# Designing a minibinder for a Neorhizobium NIPSNAP domain-containing protein

Target sequence: MNDTITQLATVGPYDLRIYDVLEGEMETLLQVLAELALPMMPEYGIMPVGFWTEETAERLFQISSYSRLEDVQSNWDRFHADPRWQEGLARIRQDRVIVKKVETVLLRGLDSLPSAGSCEAATGGCL

Starting binder: MSFKDEVMAAYVGGSYQYLREKLKEIEKPEEYKEEARALLEELEENYPNFDEELFEILKEWLE

Modelled complex:
């Protein structure tokens, strides 16, 4: 058996979107995602991998995959310009403010993790 | 759709640069200045520690 797991599946580009959700509005954001955003995403080449919330219900995290790195921003720009997004969000939030910040981080997949010998000088500090 | 609805749709779904671009595309901005001021007041009064970048974008657009 290999002493290390040296190869991970090669995966396309991802992004991580982080929503800071206002108190009491996580259910509203989840409704927006389930009823409005999730059905639309594949039409725009945005392929959700998963959704997570903090245990405190303060933040929601979404990871999506894309065919190409250069598609990430343009795919989302086209998504947000769709009247279904604009009008649907207004309908569901009903004049309430639901999030106070949205951040995005581009992610690159790793083919492998470092071997034990490459970072031995620093205890646990290679990742 | 109201001005608040359009700002929130661009804000929730987009980047700060995307929001700035959408605001610049408004053909008759004077028609919306009162709504923009009302939005700033609502956010400042009701949501402490709200995203300061949104405030700056709207304040710059109002000037």
């Amino acid at each position: 058996m290999n002493d290390t797991i040296t190869q991970l599946a090669t995966v396309g580009p991802y992004d991580l979107r982080i929503y800071d959700v206002l108190e009491g509005e996580m259910e509203t954001l989840l409704q927006v995602l389930a009823e409005l955003a999730l059905p639309m995403m594949p039409e725009y080449g945005i392929m959700p991998v998963g959704f997570w919330t903090e245990e405190t219900a303060e933040r929601l995290f979404q990871i999506s995959s894309y065919s190409r790195l250069e598609d990430v921003q343009s795919n989302w720009d086209r998504f947000h310009a769709d009247p279904r997004w604009q009008e649907g969000l207004a309908r569901i939030r009903q004049d309430r403010v639901i999030v106070k910040k949205v951040e995005t981080v581009l992610l690159r997949g790793l083919d492998s993790l470092p071997s034990a010998g490459s970072c031995e000088a620093a205890t646990g500090g290679c990742l | 759709m109201s001005f608040k609805d359009e700002v929130m749709a661009a804000y929730v779904g987009g980047s700060y640069q995307y929001l700035r671009e959408k605001l610049k595309e408004i053909e008759k901005p004077e028609e919306y200045k009162e709504e923009a001021r009302a939005l700033l007041e609502e956010l400042e009064e009701n949501y402490p520690n709200f995203d300061e970048e949104l405030f700056e974008i709207l304040k710059e657009w109002l000037e």

All structures and binding outcomes here are computed predictions, not laboratory measurements.

## Trial 1: K4R, M8L, A9E, F50D

On the binder, K4 forms a salt bridge with target D95, M8 touches target R93, A9 meets target W85 and Q86, and F50 covers target V97, V99 and K100. How do these changes affect predicted binding?

Prediction: They erode it severely, leaving no reliable pose. Burying new acidic groups may be costly.

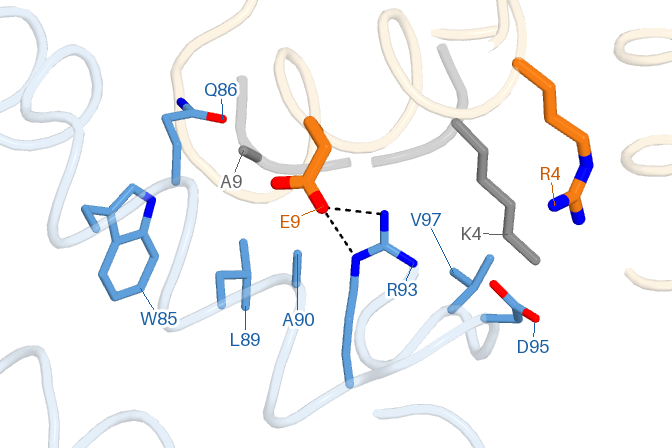
A9E and K4R near target W85, Q86 and D95, with old side chains gray, new ones orange and target residues blue. Dashes in these pictures mark polar contacts in a single prediction; only those that persist from model to model count as bonds in the text.

## Trial 2: K4R, A9F, Y11F, L43A

Besides K4 and A9, this trial replaces Y11, hydrogen-bonded to the target backbone at K100 and K101, and L43, which touches target V97. Is the predicted result better, worse or a tie?

Prediction: Far worse, with no dependable placement. Phenylalanine may overfill position 9.

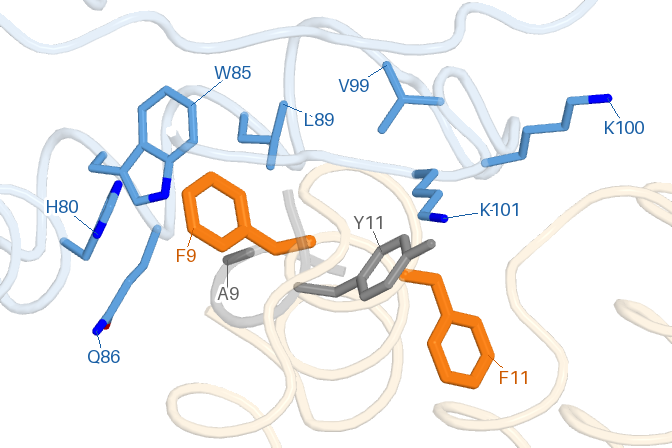
A9F and Y11F overlaid on the parent pose near target W85 and K100.

## Trial 3: V12L, G14L

V12 nestles against target W85, L89 and V99, while G14 grazes target R17 and H80. Do these changes weaken the predicted interaction?

Prediction: Yes, greatly, and the pose becomes uncertain. Either leucine could crowd a close fit.

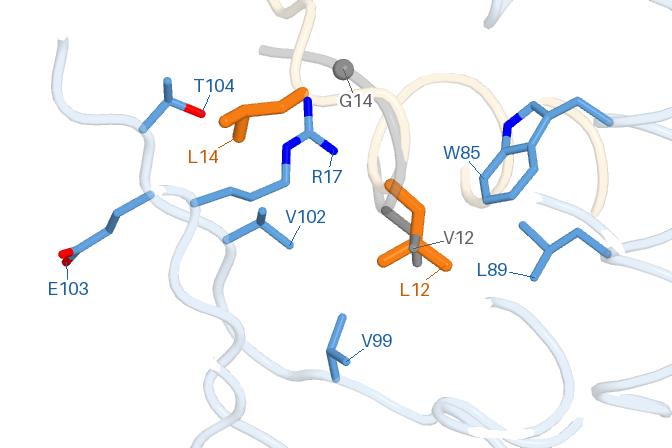
V12L and G14L near target R17, W85 and L89.

## Trial 4: Y18F, E21R

Y18 rests against target D77 and H80, and E21 has no lasting target contact. What happens to predicted binding?

Prediction: It improves, and this variant becomes the parent sequence. F18 additionally reaches target A81, and R21 forms a salt bridge with target D77. Removing a hydroxyl or pairing opposite charges could explain the gain.

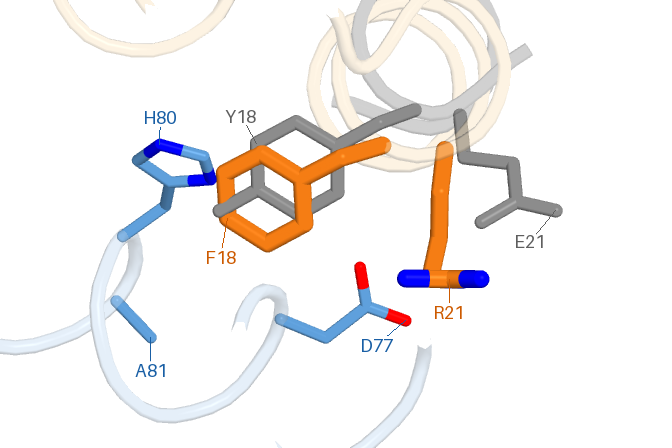
Y18F and E21R beside target D77, H80 and A81.

## Trial 5: Y16F, F50E

Y16 brushes target V102, and F50 lies against target V97 and K100. Is this variant predicted to be better, worse or tied?

Prediction: Far worse, with no trustworthy pose. Glutamate, like aspartate earlier, probably replaces the nonpolar surface of F50 poorly.

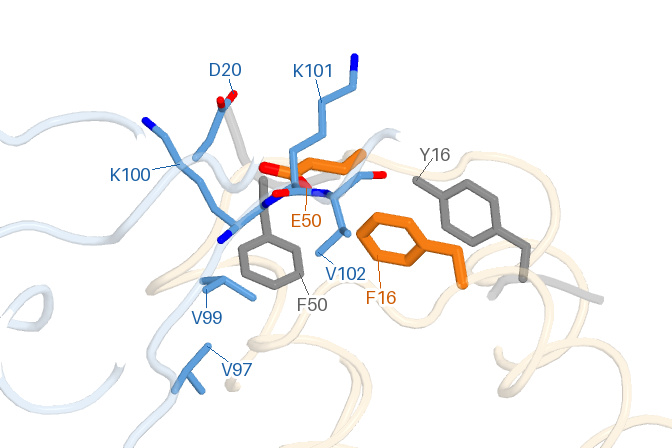
F50E and Y16F overlaid on the parent pose near target V97, K100 and V102.

## Trial 6: D5N, M8W, G13A, F18L

D5 pairs with target R93, which M8 also touches. The G13 backbone hydrogen-bonds to target R17, and F18 contacts target D77, H80 and A81. Does the modelled interaction weaken?

Prediction: Yes, sharply. W8 adds target V97 and A13 adds target W85, but N5 trades a salt bridge for a hydrogen bond, L18 retains only target H80, and binder K4 loses target D95. The losses apparently outweigh the added packing.

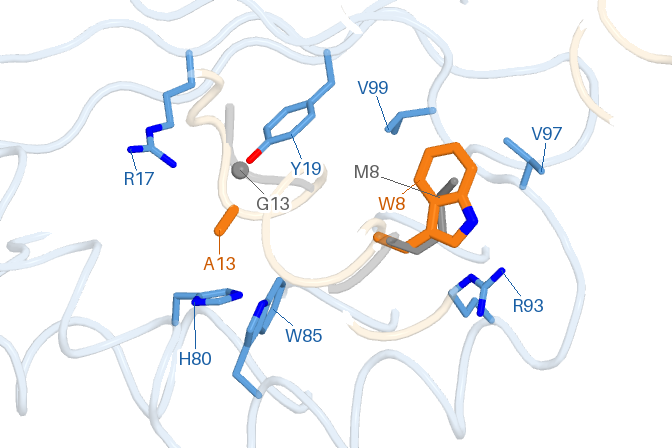
G13A and M8W near target R17, W85, R93 and V97.

## Trial 7: F18R, E42R

F18 sits against target D77, H80 and A81, whereas E42 skims target D95 and V97. How does predicted binding respond?

Prediction: It drops steeply, and no convincing complex forms. Position 18 may need an aromatic ring.

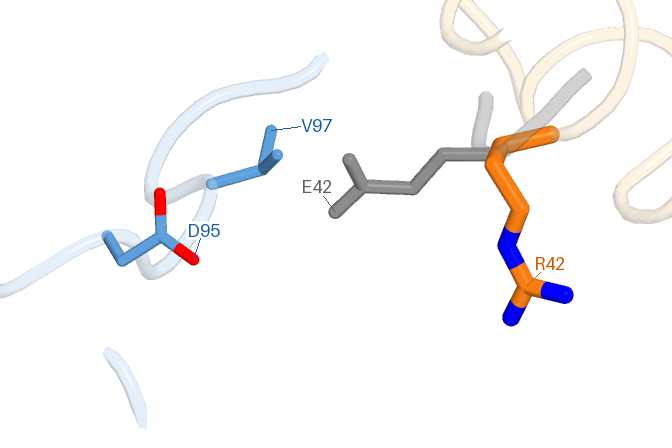
E42R overlaid on the parent pose near target D95 and V97.

## Trial 8: S15T, E42R

S15 hydrogen-bonds to target Q73, and E42 lies at the margin of target D95 and V97. Would you predict better, worse or a tie?

Prediction: Far worse, without a reliable pose. Threonine's branch may strain the loop, but E42R is equally suspect, and the contacts do not decide it.

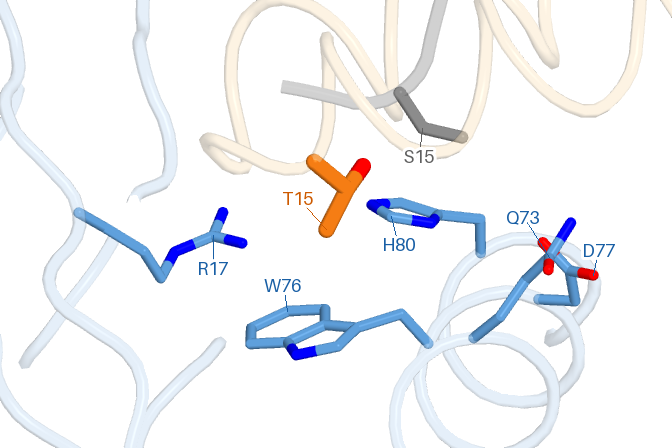
S15T near target Q73, W76 and D77.

## Trial 9: A9T, F50S

A9 touches target Q86 and hydrogen-bonds through its backbone to target W85, while F50 covers target V97 and K100. Do the changes loosen the predicted interaction?

Prediction: Yes, drastically, leaving the placement unresolved. Crowding at 9 and lost packing at 50 are both plausible causes.

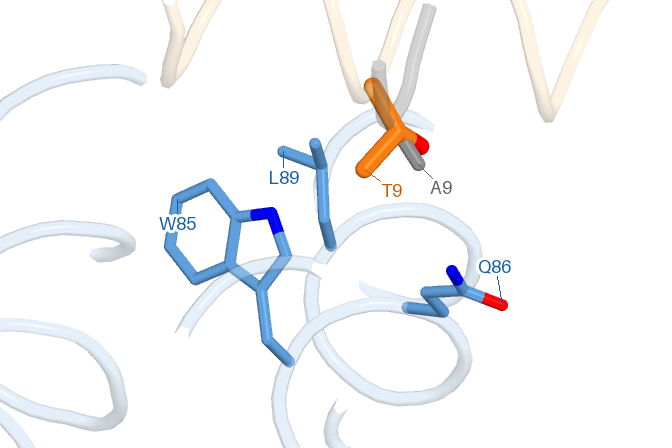
A9T beside target W85, Q86 and L89.

## Trial 10: A9R, Y11E, S15K, D51N

A9 faces target W85 and S15 bonds to target Q73. Y11 and D51 both engage target K100 and K101, in a strand. What is the expected effect on binding?

Prediction: A large loss, with no credible pose. Long, charged side chains may fit these sites badly.

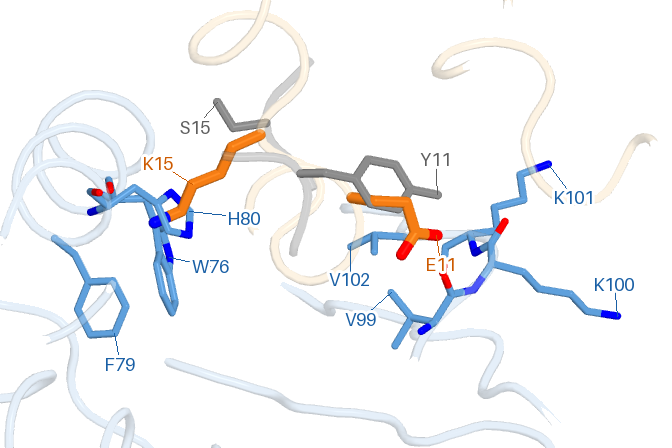
Y11E and S15K overlaid on the parent pose near target H80, K100 and K101.

## Trial 11: M8D, D51Q

M8 leans on target R93. D51 touches target K101 and shares a backbone hydrogen bond with target K100. Does the variant rank better, worse or level?

Prediction: Far worse, with an uncertain pose. Although aspartate complements arginine's charge, position 8 may need methionine's long nonpolar chain. D51Q also removes a negative charge beside target lysines.

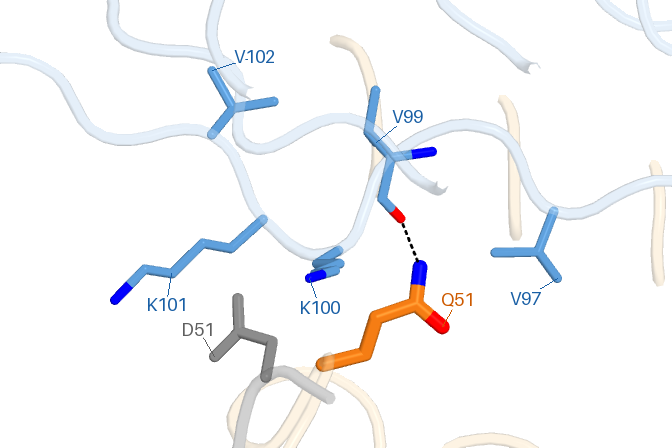
D51Q near target K100 and K101.

## Trial 12: K4Y, A9V, E42K, Y47D

K4 pairs with target D95, A9 meets target W85, E42 grazes target D95 and V97, and Y47 lies against target L22 and V97. Is the computed interaction weakened?

Prediction: Yes, heavily, and no dependable pose remains. Giving up both a salt bridge and aromatic packing likely contributes.

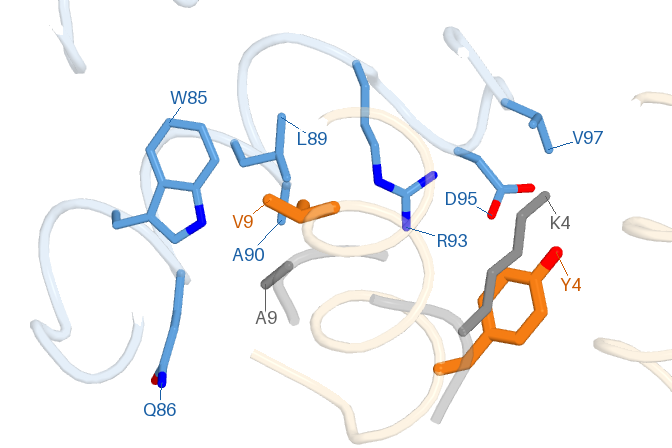
A9V and K4Y overlaid on the parent pose near target W85 and D95.

## Trial 13: A9V, Y11H, S15G, P48L

A9 contacts target W85, Y11 the target strand at V99 to K101, and S15 target Q73, while P48 brushes target K100. How does modelled binding change?

Prediction: It falls greatly, with no settled placement. Position 9 again grows, and gaining glycine and losing proline may loosen the binder's loops.

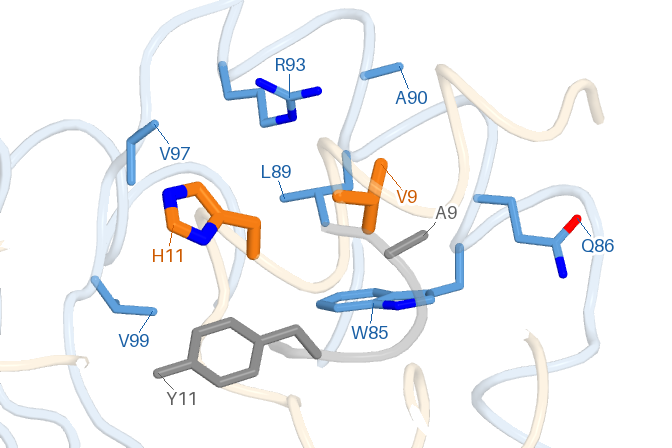
A9V and Y11H overlaid on the parent pose near target W85 and V99.

## Trial 14: M1N, D5F, A9I, L43A

M1 touches target Q86 and E87, D5 pairs with target R93, A9 meets target W85, and L43 contacts target V97. Is the forecast better, worse or a tie?

Prediction: Far worse, with no reliable complex. The removed salt bridge and extra bulk at 9 are likely liabilities.

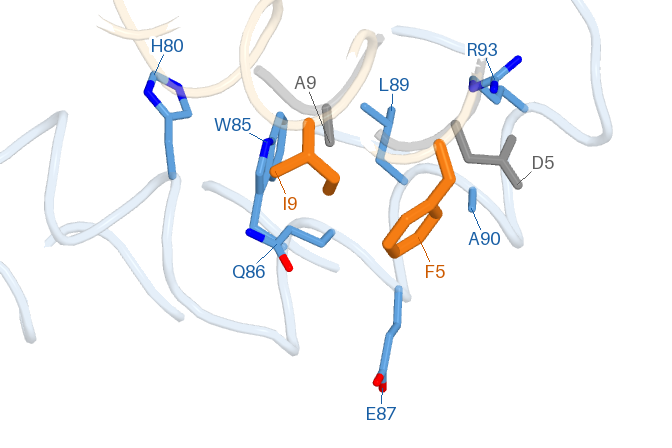
A9I and D5F overlaid on the parent pose near target W85, A90 and R93.

## Trial 15: F55V, E63A

Neither F55, in the fourth helix, nor the terminal E63 contacts the target consistently. Does replacing them weaken the predicted interaction?

Prediction: No, it tightens, and this variant becomes the parent sequence. Both positions remain off the interface, but binder Y11 now touches target V102 and binder Y16 hydrogen-bonds to that residue's backbone. The effect is presumably indirect, perhaps a shift in helix packing.

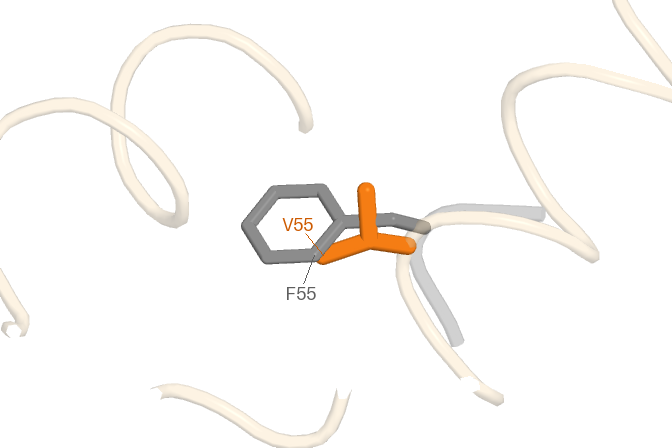
F55V, with no target residue close enough to show.

## Trial 16: Y11N, V12T, Y47H, N49D

Y11 spans target V99 to V102, V12 contacts target W85 and L89, Y47 covers target L22 and V97, and N49 skims target K100. What do these changes do to expected binding?

Prediction: They reduce it. N11 bonds only to the target V99 backbone, T12 adds target I98, H47 loses target V97, and D49 settles against target K100. Binder Y16 also loses its hydrogen bond. Polar groups at 12 and 47 probably suit their hydrophobic partners less well.

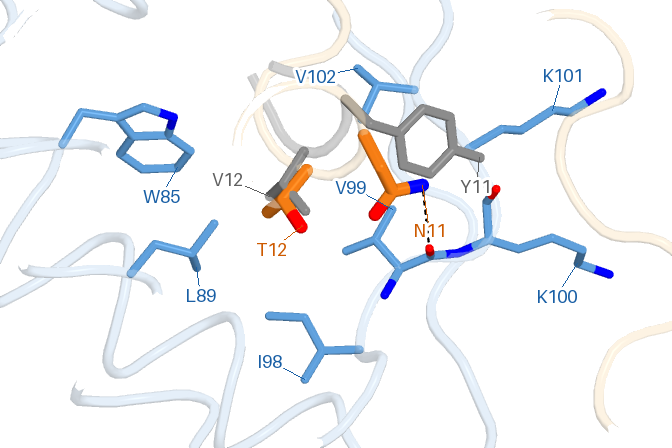
V12T and Y11N near target W85, L89, I98 and V99.

## Trial 17: M1L, E6T, Y11V, Y16P

M1 touches target Q86 and E87, while E6 has no steady partner. Y11 and Y16 hydrogen-bond to the target backbone between K100 and V102. Is the prediction better, worse or a tie?

Prediction: Better, making this the parent sequence. L1 keeps the same partners, T6 and P16 have no steady ones, and V11 only grazes the strand. Binder V12 gains target I98 and V99, and binder F18 gains target Q86, while both F18 and binder R21 lose target D77. A smaller residue at 11 may let the first helix seat more closely, and proline may stabilize the second helix's start, though neither change is isolated.

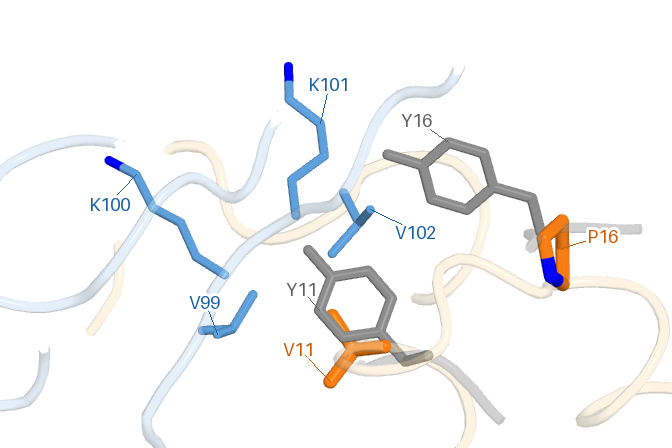
Y11V and Y16P near target V99 to V102.

## Trial 18: L1R, D5W, G13E, G14Y

L1 contacts target Q86 and E87, and D5 pairs with target R93. The G13 backbone bonds to target R17 and H80, and G14 brushes target R17 and V102. Does the modelled interaction suffer?

Prediction: Yes, severely, leaving no trustworthy pose. The glycine turn probably has little room for side chains, and tryptophan cannot form a salt bridge.

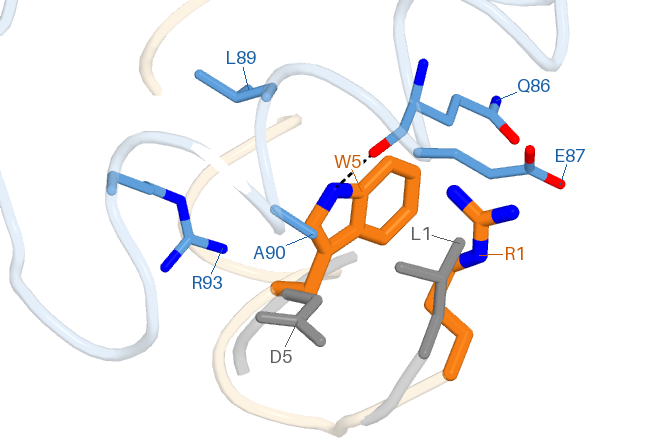
D5W and L1R near target Q86, E87 and R93.

## What this target wants from a binder

The best design comes from trial 17 and carries M1L, E6T, Y11V, Y16P, Y18F, E21R, F55V and E63A. It ranks far above the start, with a confidently predicted interface.

Final binder: LSFKDTVMAAVVGGSPQFLRRKLKEIEKPEEYKEEARALLEELEENYPNFDEELVEILKEWLA

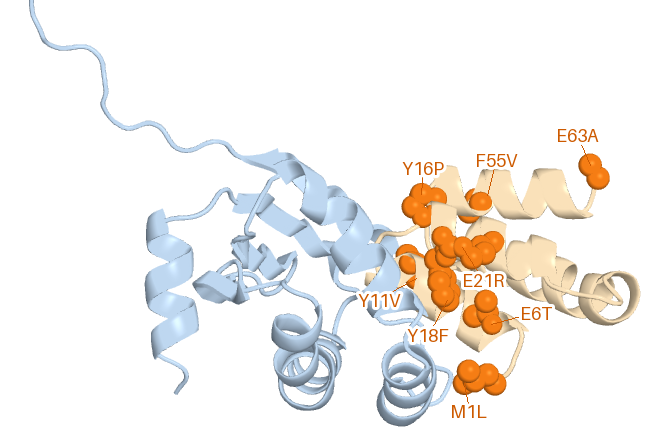
The final complex, with the target pale blue, the binder pale orange and changed side chains as orange spheres.

Because every trial combines changes, preferences at single positions are inferences. The predictions favor a closely seated first helix, with K4 and D5 charge-matched to target D95 and R93, and a flexible, nonpolar M8 against target R93 and V97. They favor a small A9 beside target W85, a compact, hydrophobic V12 among target W85, L89, I98 and V99, and glycines at 13 and 14, where G13 bonds to target R17 and H80.

Further along the binder, they favor aromatic rings at 18, 47 and 50, against target H80, L22 and K100 respectively, and aspartate at 51 beside target K101. The tyrosine hydrogen bonds at 11 and 16 appear dispensable, as does the R21 salt bridge. The predictions argue against enlarging positions 9, 13 or 14, breaking the first helix's salt bridges, and placing polar side chains at 8, 12, 47 or 50.